# Shaping a nanobody against Protein SCAI

The target is Protein SCAI from Arthropoda.

Target sequence: MCFFYPTEQLQHNGSLFTLFLHSPLTAFCLICNILTVKMHLWERANSYVDRFITEASRLFTSKVKPDVSYIQFFGDDFLRLLLLRYVFCHVVLRHHRAFVGEQYLPRCQPPLPLASFLDEISLKKYVRELAKHLDVLSHFENFE

Starting nanobody, numbered sequentially rather than by an antibody scheme: EVQLVESGGGLVQAGGSLRLSCVASGIDIEFGFLAWYRQPPGNERDWVATIVATYTKYADSVKGRFTVSRDNAKNTLYLQMNSLEPEDTATYYCWDLETNIWGQGTLVTVSS

The two are predicted to dock like this:
Amino acid sequence: MCFFYPTEQLQHNGSLFTLFLHSPLTAFCLICNILTVKMHLWERANSYVDRFITEASRLFTSKVKPDVSYIQFFGDDFLRLLLLRYVFCHVVLRHHRAFVGEQYLPRCQPPLPLASFLDEISLKKYVRELAKHLDVLSHFENFE
Amino acid sequence: EVQLVESGGGLVQAGGSLRLSCVASGIDIEFGFLAWYRQPPGNERDWVATIVATYTKYADSVKGRFTVSRDNAKNTLYLQMNSLEPEDTATYYCWDLETNIWGQGTLVTVSS
Repeated sequence: MCFFYPTEQLQHNGSLFTLFLHSPLTAFCLICNILTVKMHLWERANSYVDRFITEASRLFTSKVKPDVSYIQFFGDDFLRLLLLRYVFCHVVLRHHRAFVGEQYLPRCQPPLPLASFLDEISLKKYVRELAKHLDVLSHFENFE
Repeated sequence: EVQLVESGGGLVQAGGSLRLSCVASGIDIEFGFLAWYRQPPGNERDWVATIVATYTKYADSVKGRFTVSRDNAKNTLYLQMNSLEPEDTATYYCWDLETNIWGQGTLVTVSS
């Protein structure tokens, strides 16, 4: 059975992990201290999140050697979206200056491979472009 | 269908207090990016306050006097307004960023 959970240190940030799973762009804005946004900027920012989700879905099917539980998980529209939002959360927090270290990163069971999926350059690119679009690139590091 | 319905407006003397409510349906306010705006007579809407998860931010003109909060069980957003001034006279709106839905507004009049 697949499930996604915050680490103990991430729990100290209130419901942040749950917010990422429910409303990923809202959570992104929150950790970047963006509490007002014009609608057209919001709509374009959502397009970057959508592109991330689409690319993560593609990478999962092409690069991950899936445990059987993930194959079944990915066949369900709702569970697939949860997985992909977990990936978004992980990539975003991994590169955010305020969440330095593995103790802030959410985890999944069974674990997903970091190098072939969670560290993929194309995923980092979409997070970088989102941060650039919202003028919060200074909150992030190591996009290389 | 997403709806936001404000209530609690009325006439109040300067220095008084009011609590506004915004009842939401069709969205879960716990995870919302929600805000209060106000429109003074003959003017444009001005941002008042934002709440996201447990975090809040206020316009300088209301900081220390207004408090935004929510009750997730009632799916209701609140604006507690204290030490009201005549300049606070406006129609107050709640707004959800993700859906771009506005409430119909509730009028607050502060008399001197």

Every structure and binding outcome here is predicted, and none is measured.

## CDR1, CDR2 and the edge of CDR3

What do F31L, F33W and V52T do to the starting nanobody? Its Phe31 rests on target Thr18, Leu19 and His22, its Phe33 on Thr26, Leu35 and Trp42, and its Val52 on Leu30 and Leu35. Predicted binding is sharply reduced, and the start remains the parent sequence. No reliable pose emerges, so lost nonpolar packing at 31 and 52 is only a possible cause.

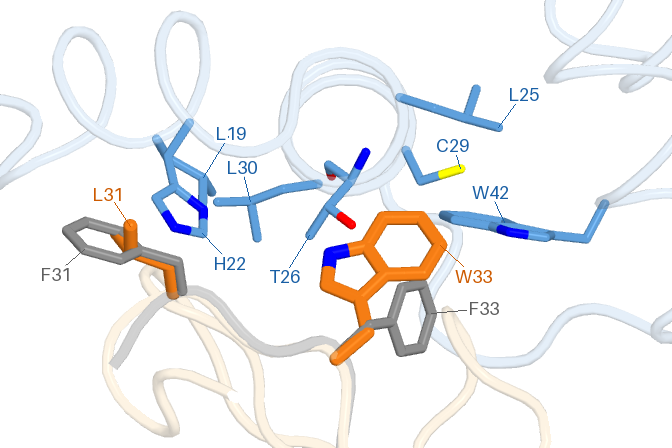
F33W and F31L overlaid on the parent pose near target His22 and Trp42, with old side chains gray, new ones orange and target residues blue. Throughout, dashed lines are the polar contacts of just the one model drawn; the description keeps to bonds found in a majority of the models.

How does CDR2 respond to T50F, V52Y and K57M? All three original residues touch target Leu35, and binder Thr50 also hydrogen-bonds to its backbone. The modelled interaction gets much weaker, with no dependable placement. Phenylalanine lacks threonine's hydroxyl, and the added rings may crowd this patch.

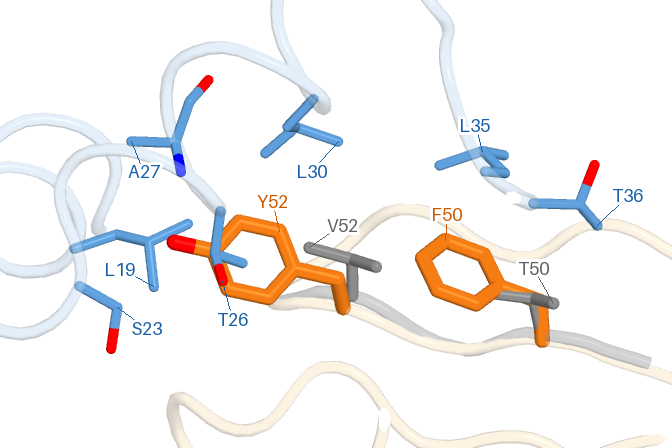
V52Y and T50F overlaid on the parent pose beside target Leu30 and Leu35.

What about D28S, K57R and E98V? In the binder, Asp28 has no lasting contact, Lys57 lies against target Leu35, and Glu98 hydrogen-bonds to target Ser23 and Thr26 while touching Trp42. The combination is predicted to be strongly deleterious. The pose is uncertain, but valine's inability to make those bonds may contribute.

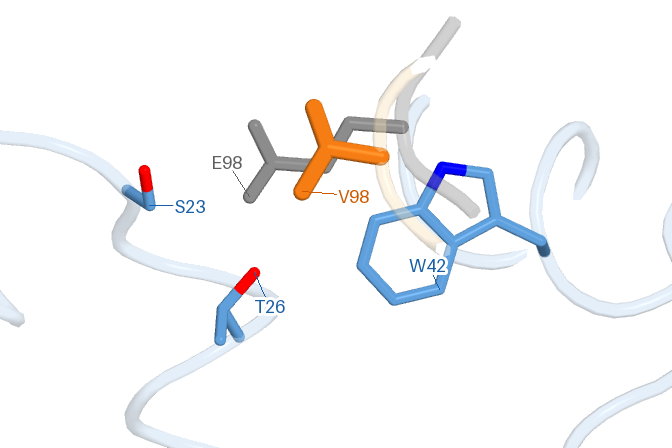
E98V with target Ser23, Thr26 and Trp42.

Do F33L, K57S and L97D suit the surface around target Leu35 and Trp42? Binder Phe33 touches both, Lys57 the former, and Leu97 the latter along with target Val37. Predicted binding falls steeply, leaving no clear arrangement. Smaller side chains and a carboxylate plausibly cover this greasy surface poorly.

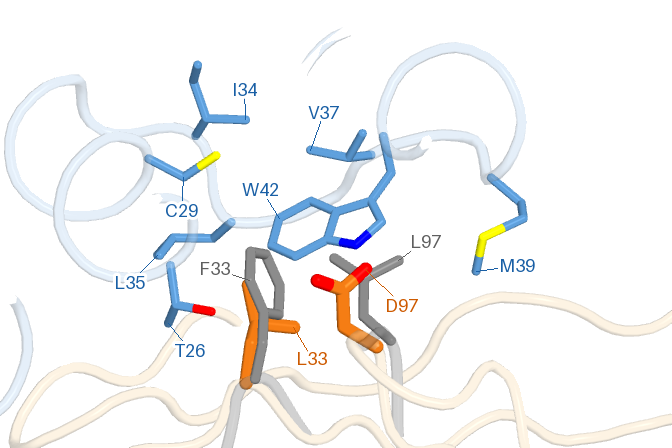
F33L and L97D on the parent pose, near target Leu35, Val37 and Trp42.

What happens with the nonpolar set F31M, F33M and E98L? It replaces the binder's rings against target His22 and Trp42, and its hydrogen-bond partner for Ser23 and Thr26. The modelled interaction becomes far weaker and has no trustworthy geometry. Hydrophobicity alone may be insufficient, since flexible methionine lacks a ring's flat face.

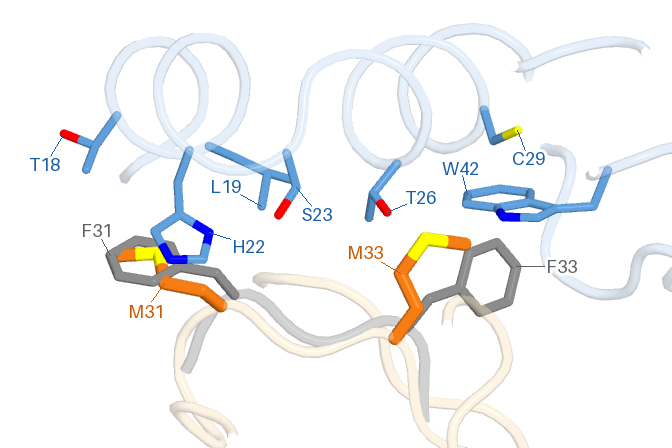
F31M and F33M on the parent pose, with target Leu19, His22 and Thr26.

How do K57R and E98V fare alongside L34I? Binder Leu34 has no regular partner, whereas Lys57 meets target Leu35 and Glu98 meets Ser23, Thr26 and Trp42. Predicted binding is again greatly reduced, without a settled pose. Suspicion falls on the repeated pair, though its members cannot be separated.

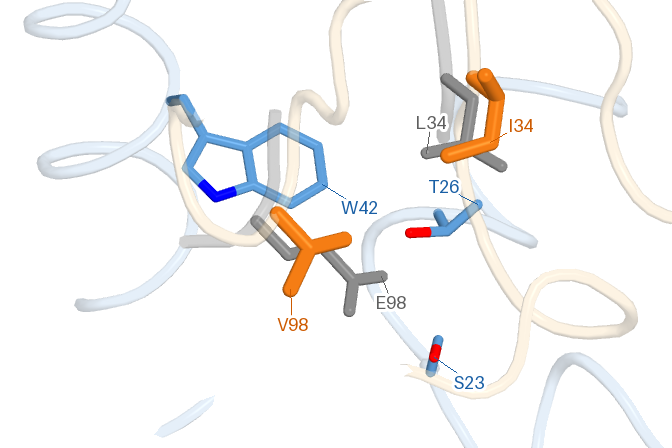
E98V and L34I, shown with target Ser23, Thr26 and Trp42.

## The aromatic positions 31, 33 and 55

What follows from F31V, A53N and Y55M? Binder Phe31 covers target Thr18, Leu19 and His22, Ala53 grazes target Leu19 and Leu30, and Tyr55 leans on that same Leu30. The set is predicted to be highly deleterious. No convincing complex forms, perhaps because removing both rings leaves the target's leucines poorly covered.

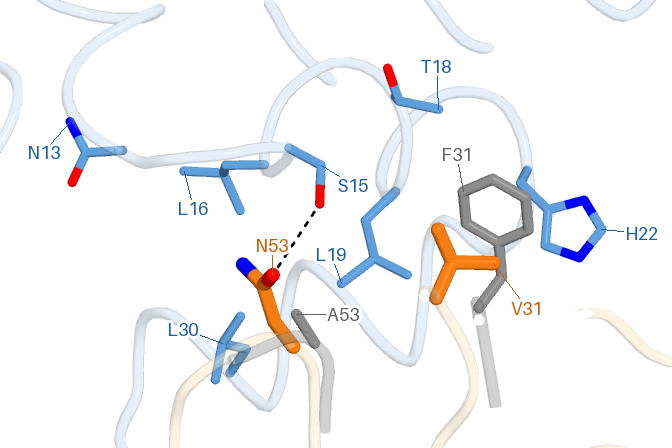
F31V and A53N near target Ser15, Leu19 and His22.

Where do F33W, T50V and E98D lead? Binder Phe33 sits among target Thr26, Leu35 and Trp42, while Thr50 bonds to the target's Leu35 backbone and Glu98 to its Ser23 and Thr26. The modelled interaction weakens greatly and its geometry is unresolved. Removing a hydroxyl and shortening the acid could disturb both polar anchors.

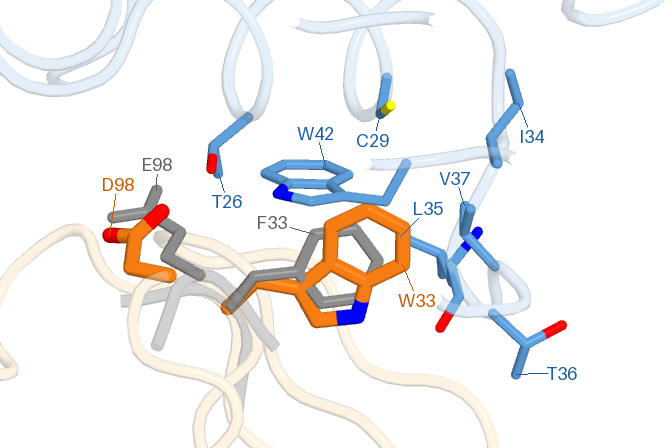
F33W and E98D superimposed on the parent pose by target Thr26, Leu35 and Trp42.

And F33N, Y55L and E98K? These replace the binder's rings on target Leu35 and Leu30 and reverse the charge facing Ser23 and Thr26. Predicted binding is heavily reduced. With no credible pose, lost packing and lost hydrogen bonds are both candidate explanations.

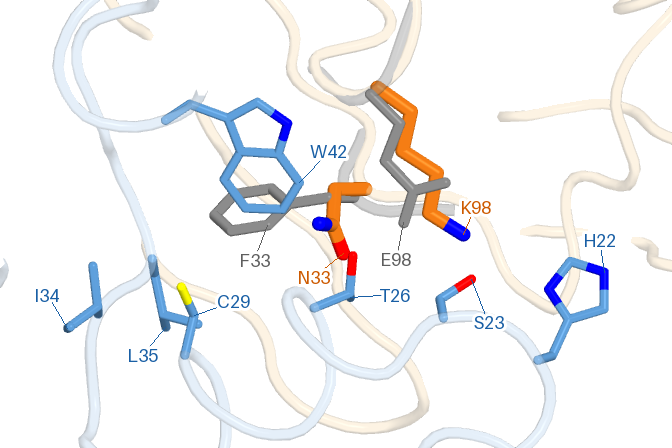
F33N and E98K on the parent pose, near target Ser23, Thr26 and Trp42.

What is the effect of F33L, A53G and Y55H? Binder Phe33 contacts target Thr26, Leu35 and Trp42, while Tyr55 and, faintly, Ala53 meet target Leu30. The substitutions are predicted to be very deleterious, and the placement is unreliable. Each shrinks a side chain, and glycine may also loosen CDR2.

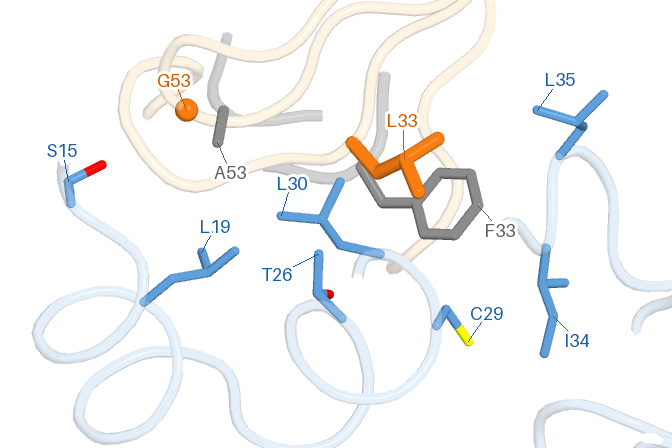
F33L and A53G with target Leu19, Thr26, Leu30 and Leu35.

How about F31W, F33W and Y55F? The binder's original rings lie on target Thr18, Leu19 and His22, on Thr26, Leu35 and Trp42, and on Leu30, respectively. Predicted binding is improved, and this design becomes the parent sequence.

The new rings keep those partners. Trp31 adds target Ser15, Trp33 adds target Cys29 and Ile34, and Phe55 adds target Ser15 and Leu16. Binder Thr54 gains a hydrogen bond to target Ser15, Val52 shifts from target Leu30 to Thr26, and Glu98 loses its hydrogen bonds. Broader aromatic packing probably outweighs that loss. F33W also appears in two much weaker designs, so it is no guarantee by itself.

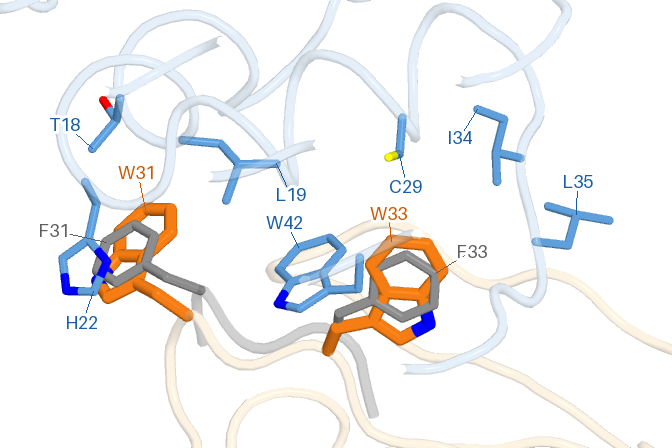
F33W and F31W among target Leu19, His22, Cys29 and Ile34.

What do W31I, W33F and N100W make of this parent sequence? The binder's tryptophans lie against target residues including Leu19, His22, Cys29 and Ile34, and its Asn100 touches target Met39. The modelled interaction gets far weaker, with no secure pose. Reduced CDR1 coverage is a plausible cause, although bulk at 100 could also interfere.

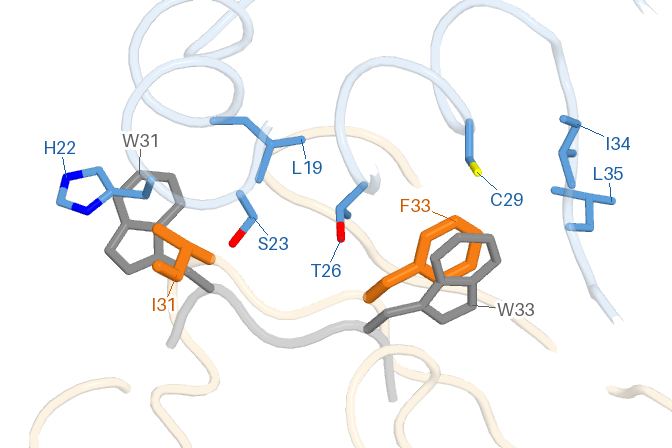
W33F and W31I beside target Leu19, His22, Cys29 and Ile34.

## CDR3 and the target around Val37

What comes of W33D, W95Y and N100S? Binder Trp33 touches target Thr26, Cys29, Ile34, Leu35 and Trp42. Binder Trp95 skims target Val37 and Met39, and Asn100 meets that methionine too. Predicted binding drops sharply. The structure is uncertain, but a small acid seems ill suited to the largely nonpolar site around position 33.

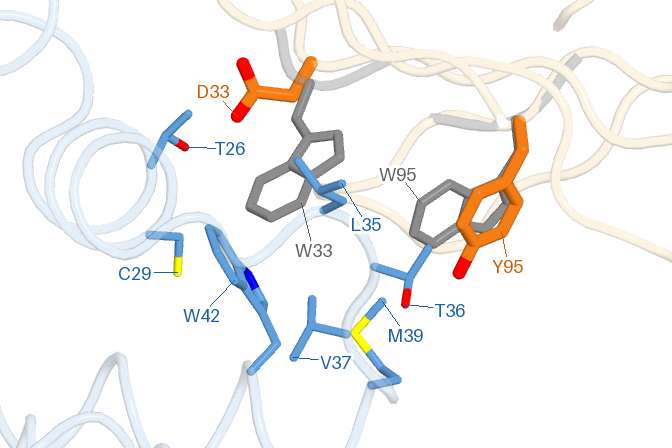
W33D and W95Y overlaid on the parent pose near target Leu35, Val37 and Trp42.

How do V52I, L97Q and N100D play out? Binder Val52 now touches target Leu19 and Thr26, Leu97 touches target Val37 and Trp42, and Asn100 touches target Met39. The trio is predicted to be beneficial and is carried forward in the parent sequence.

Gln97 keeps leucine's partners and adds a hydrogen bond to the target's Val37 backbone. Ile52 spans target Leu19 and Leu30, while Asp100 stays on Met39. Elsewhere, binder Phe55 gains target Gly14, Trp95 takes over target Thr36 from binder Trp47, and Lys57 leaves target Leu35. Adding a backbone bond while retaining packing may explain the gain, but no substitution is tested alone.

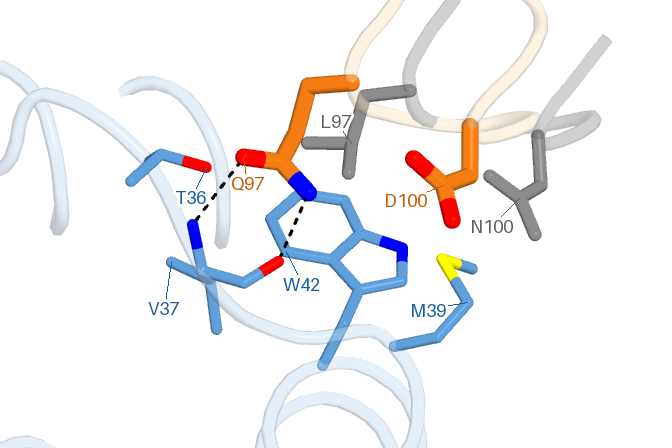
L97Q and N100D with target Val37, Met39 and Trp42.

What changes with T50W, F55L and Q97T? Binder Thr50 now only brushes target Leu35, Phe55 covers target Asn13 through Leu16 plus Leu30, and Gln97 bonds to target Val37. The modelled interaction is much weaker and lacks a definite pose. Threonine may be too short for the backbone bond, leucine too small for the patch, or tryptophan too large.

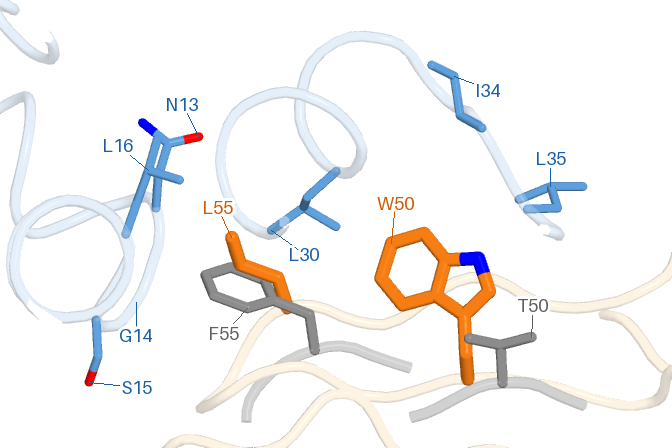
F55L and T50W near target Leu16, Leu30 and Leu35.

What if W33F, Q97L and D100N restore the starting residues at these positions? Binder Trp33 reaches target Cys29, Ile34 and Trp42 among others, Gln97 bonds to target Val37, and Asp100 meets target Met39. Predicted binding is greatly reduced.

Phe33 retains only target Thr26 and Leu35, Leu97 packs without the backbone bond, and Asn100 keeps its partner. Binder Thr50 regains its bond to target Leu35, but Phe55 loses target Asn13 and Gly14. The pattern suggests that the larger ring, the glutamine's bond, or both matter here.

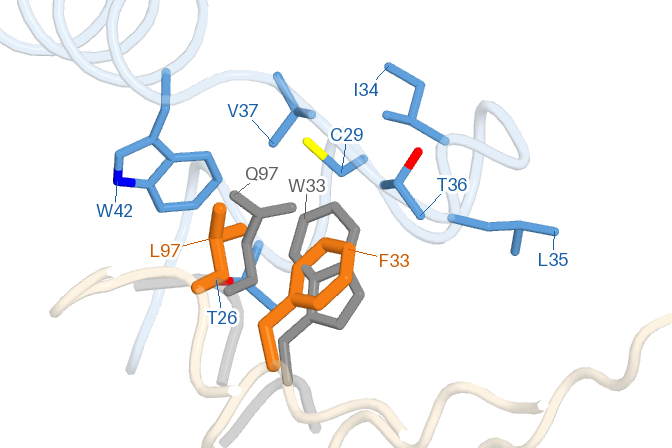
W33F and Q97L with target Cys29, Ile34, Val37 and Trp42.

## Charges beside the target loop

How does the interface take T50K, K57E and Q97E? Binder Thr50 lightly touches target Leu35, Lys57 now hydrogen-bonds to target Asn33, and Gln97 to the target's Val37 backbone. The changes are predicted to be strongly deleterious, with no firm placement. Glutamate normally cannot donate a side-chain hydrogen bond as lysine and glutamine can, which might break either link.

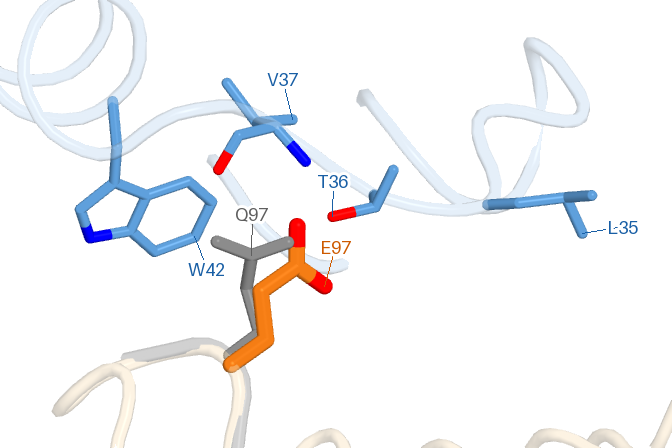
Q97E laid onto the parent pose beside target Thr36, Val37 and Trp42.

What does T50K do in the company of A53R and E98D? The outgoing binder residues make only glancing contacts: Thr50 with target Leu35, Ala53 with target Ser15 and Leu19, and Glu98 with target Met39 and Trp42. Predicted binding is reduced, and the parent sequence stands.

Lys50 bonds to the target's Ile34 backbone and rests on Leu35, Asp98 bonds to target Trp42, and Arg53 hardly engages. Meanwhile, binder Trp31 loses target Ser15, and Lys57 trades its bond to target Asn33 for contact with Leu35. These mixed changes do not clearly explain the decline.

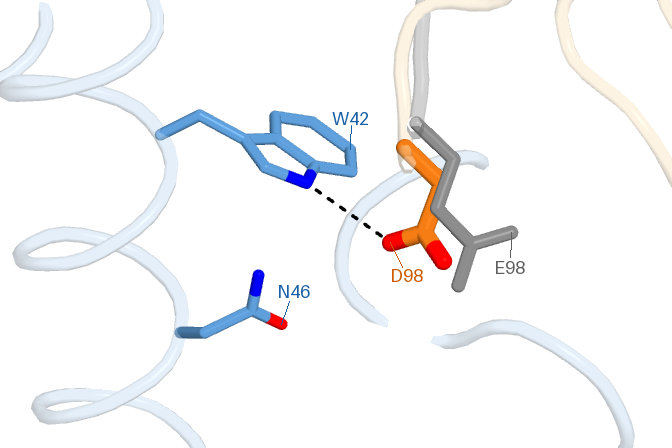
E98D with target Trp42 and Asn46.

## The whole interface

The best design carries F31W, F33W, V52I, Y55F, L97Q and N100D. Its predicted binding is much improved over the start, and its interface is modelled with confidence.

Final sequence: EVQLVESGGGLVQAGGSLRLSCVASGIDIEWGWLAWYRQPPGNERDWVATIIATFTKYADSVKGRFTVSRDNAKNTLYLQMNSLEPEDTATYYCWDQETDIWGQGTLVTVSS

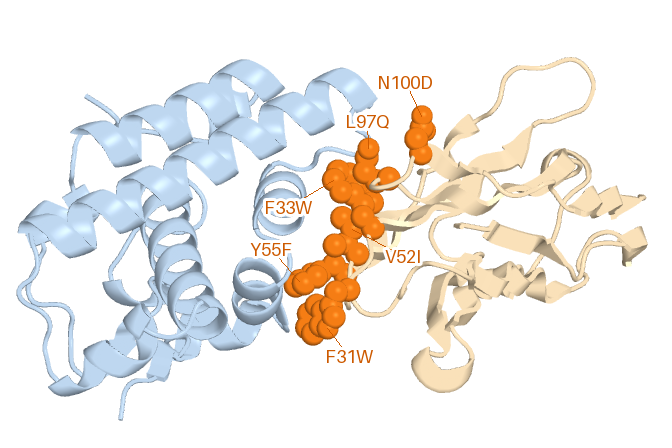
The final complex, with the target pale blue, the binder pale orange and side chains that differ from the start as orange spheres.

The predictions favor a binder with broad aromatic faces. Trp31 lies along the target helix from Ser15 to His22, Trp33 sits among target Thr26, Cys29, Ile34, Leu35 and Trp42, and Phe55 covers target Asn13 through Leu16 and Leu30. A branched nonpolar Ile52 bridges target Leu19 and Leu30, while binder Trp47, Trp95 and Asp100 meet target Leu35, Thr36 and Met39, respectively.

Around that packing, they favor polar side chains with the reach to hydrogen-bond: Thr54 to target Ser15, Lys57 to target Asn33, and Gln97 to the target's Val37 backbone.

They disfavor designs with nonaromatic residues at binder positions 31, 33 or 55, bulky or charged residues at 50, or an acid at 97. Because every design changes several positions together, these are preferences among combinations, and each residue's share remains an inference.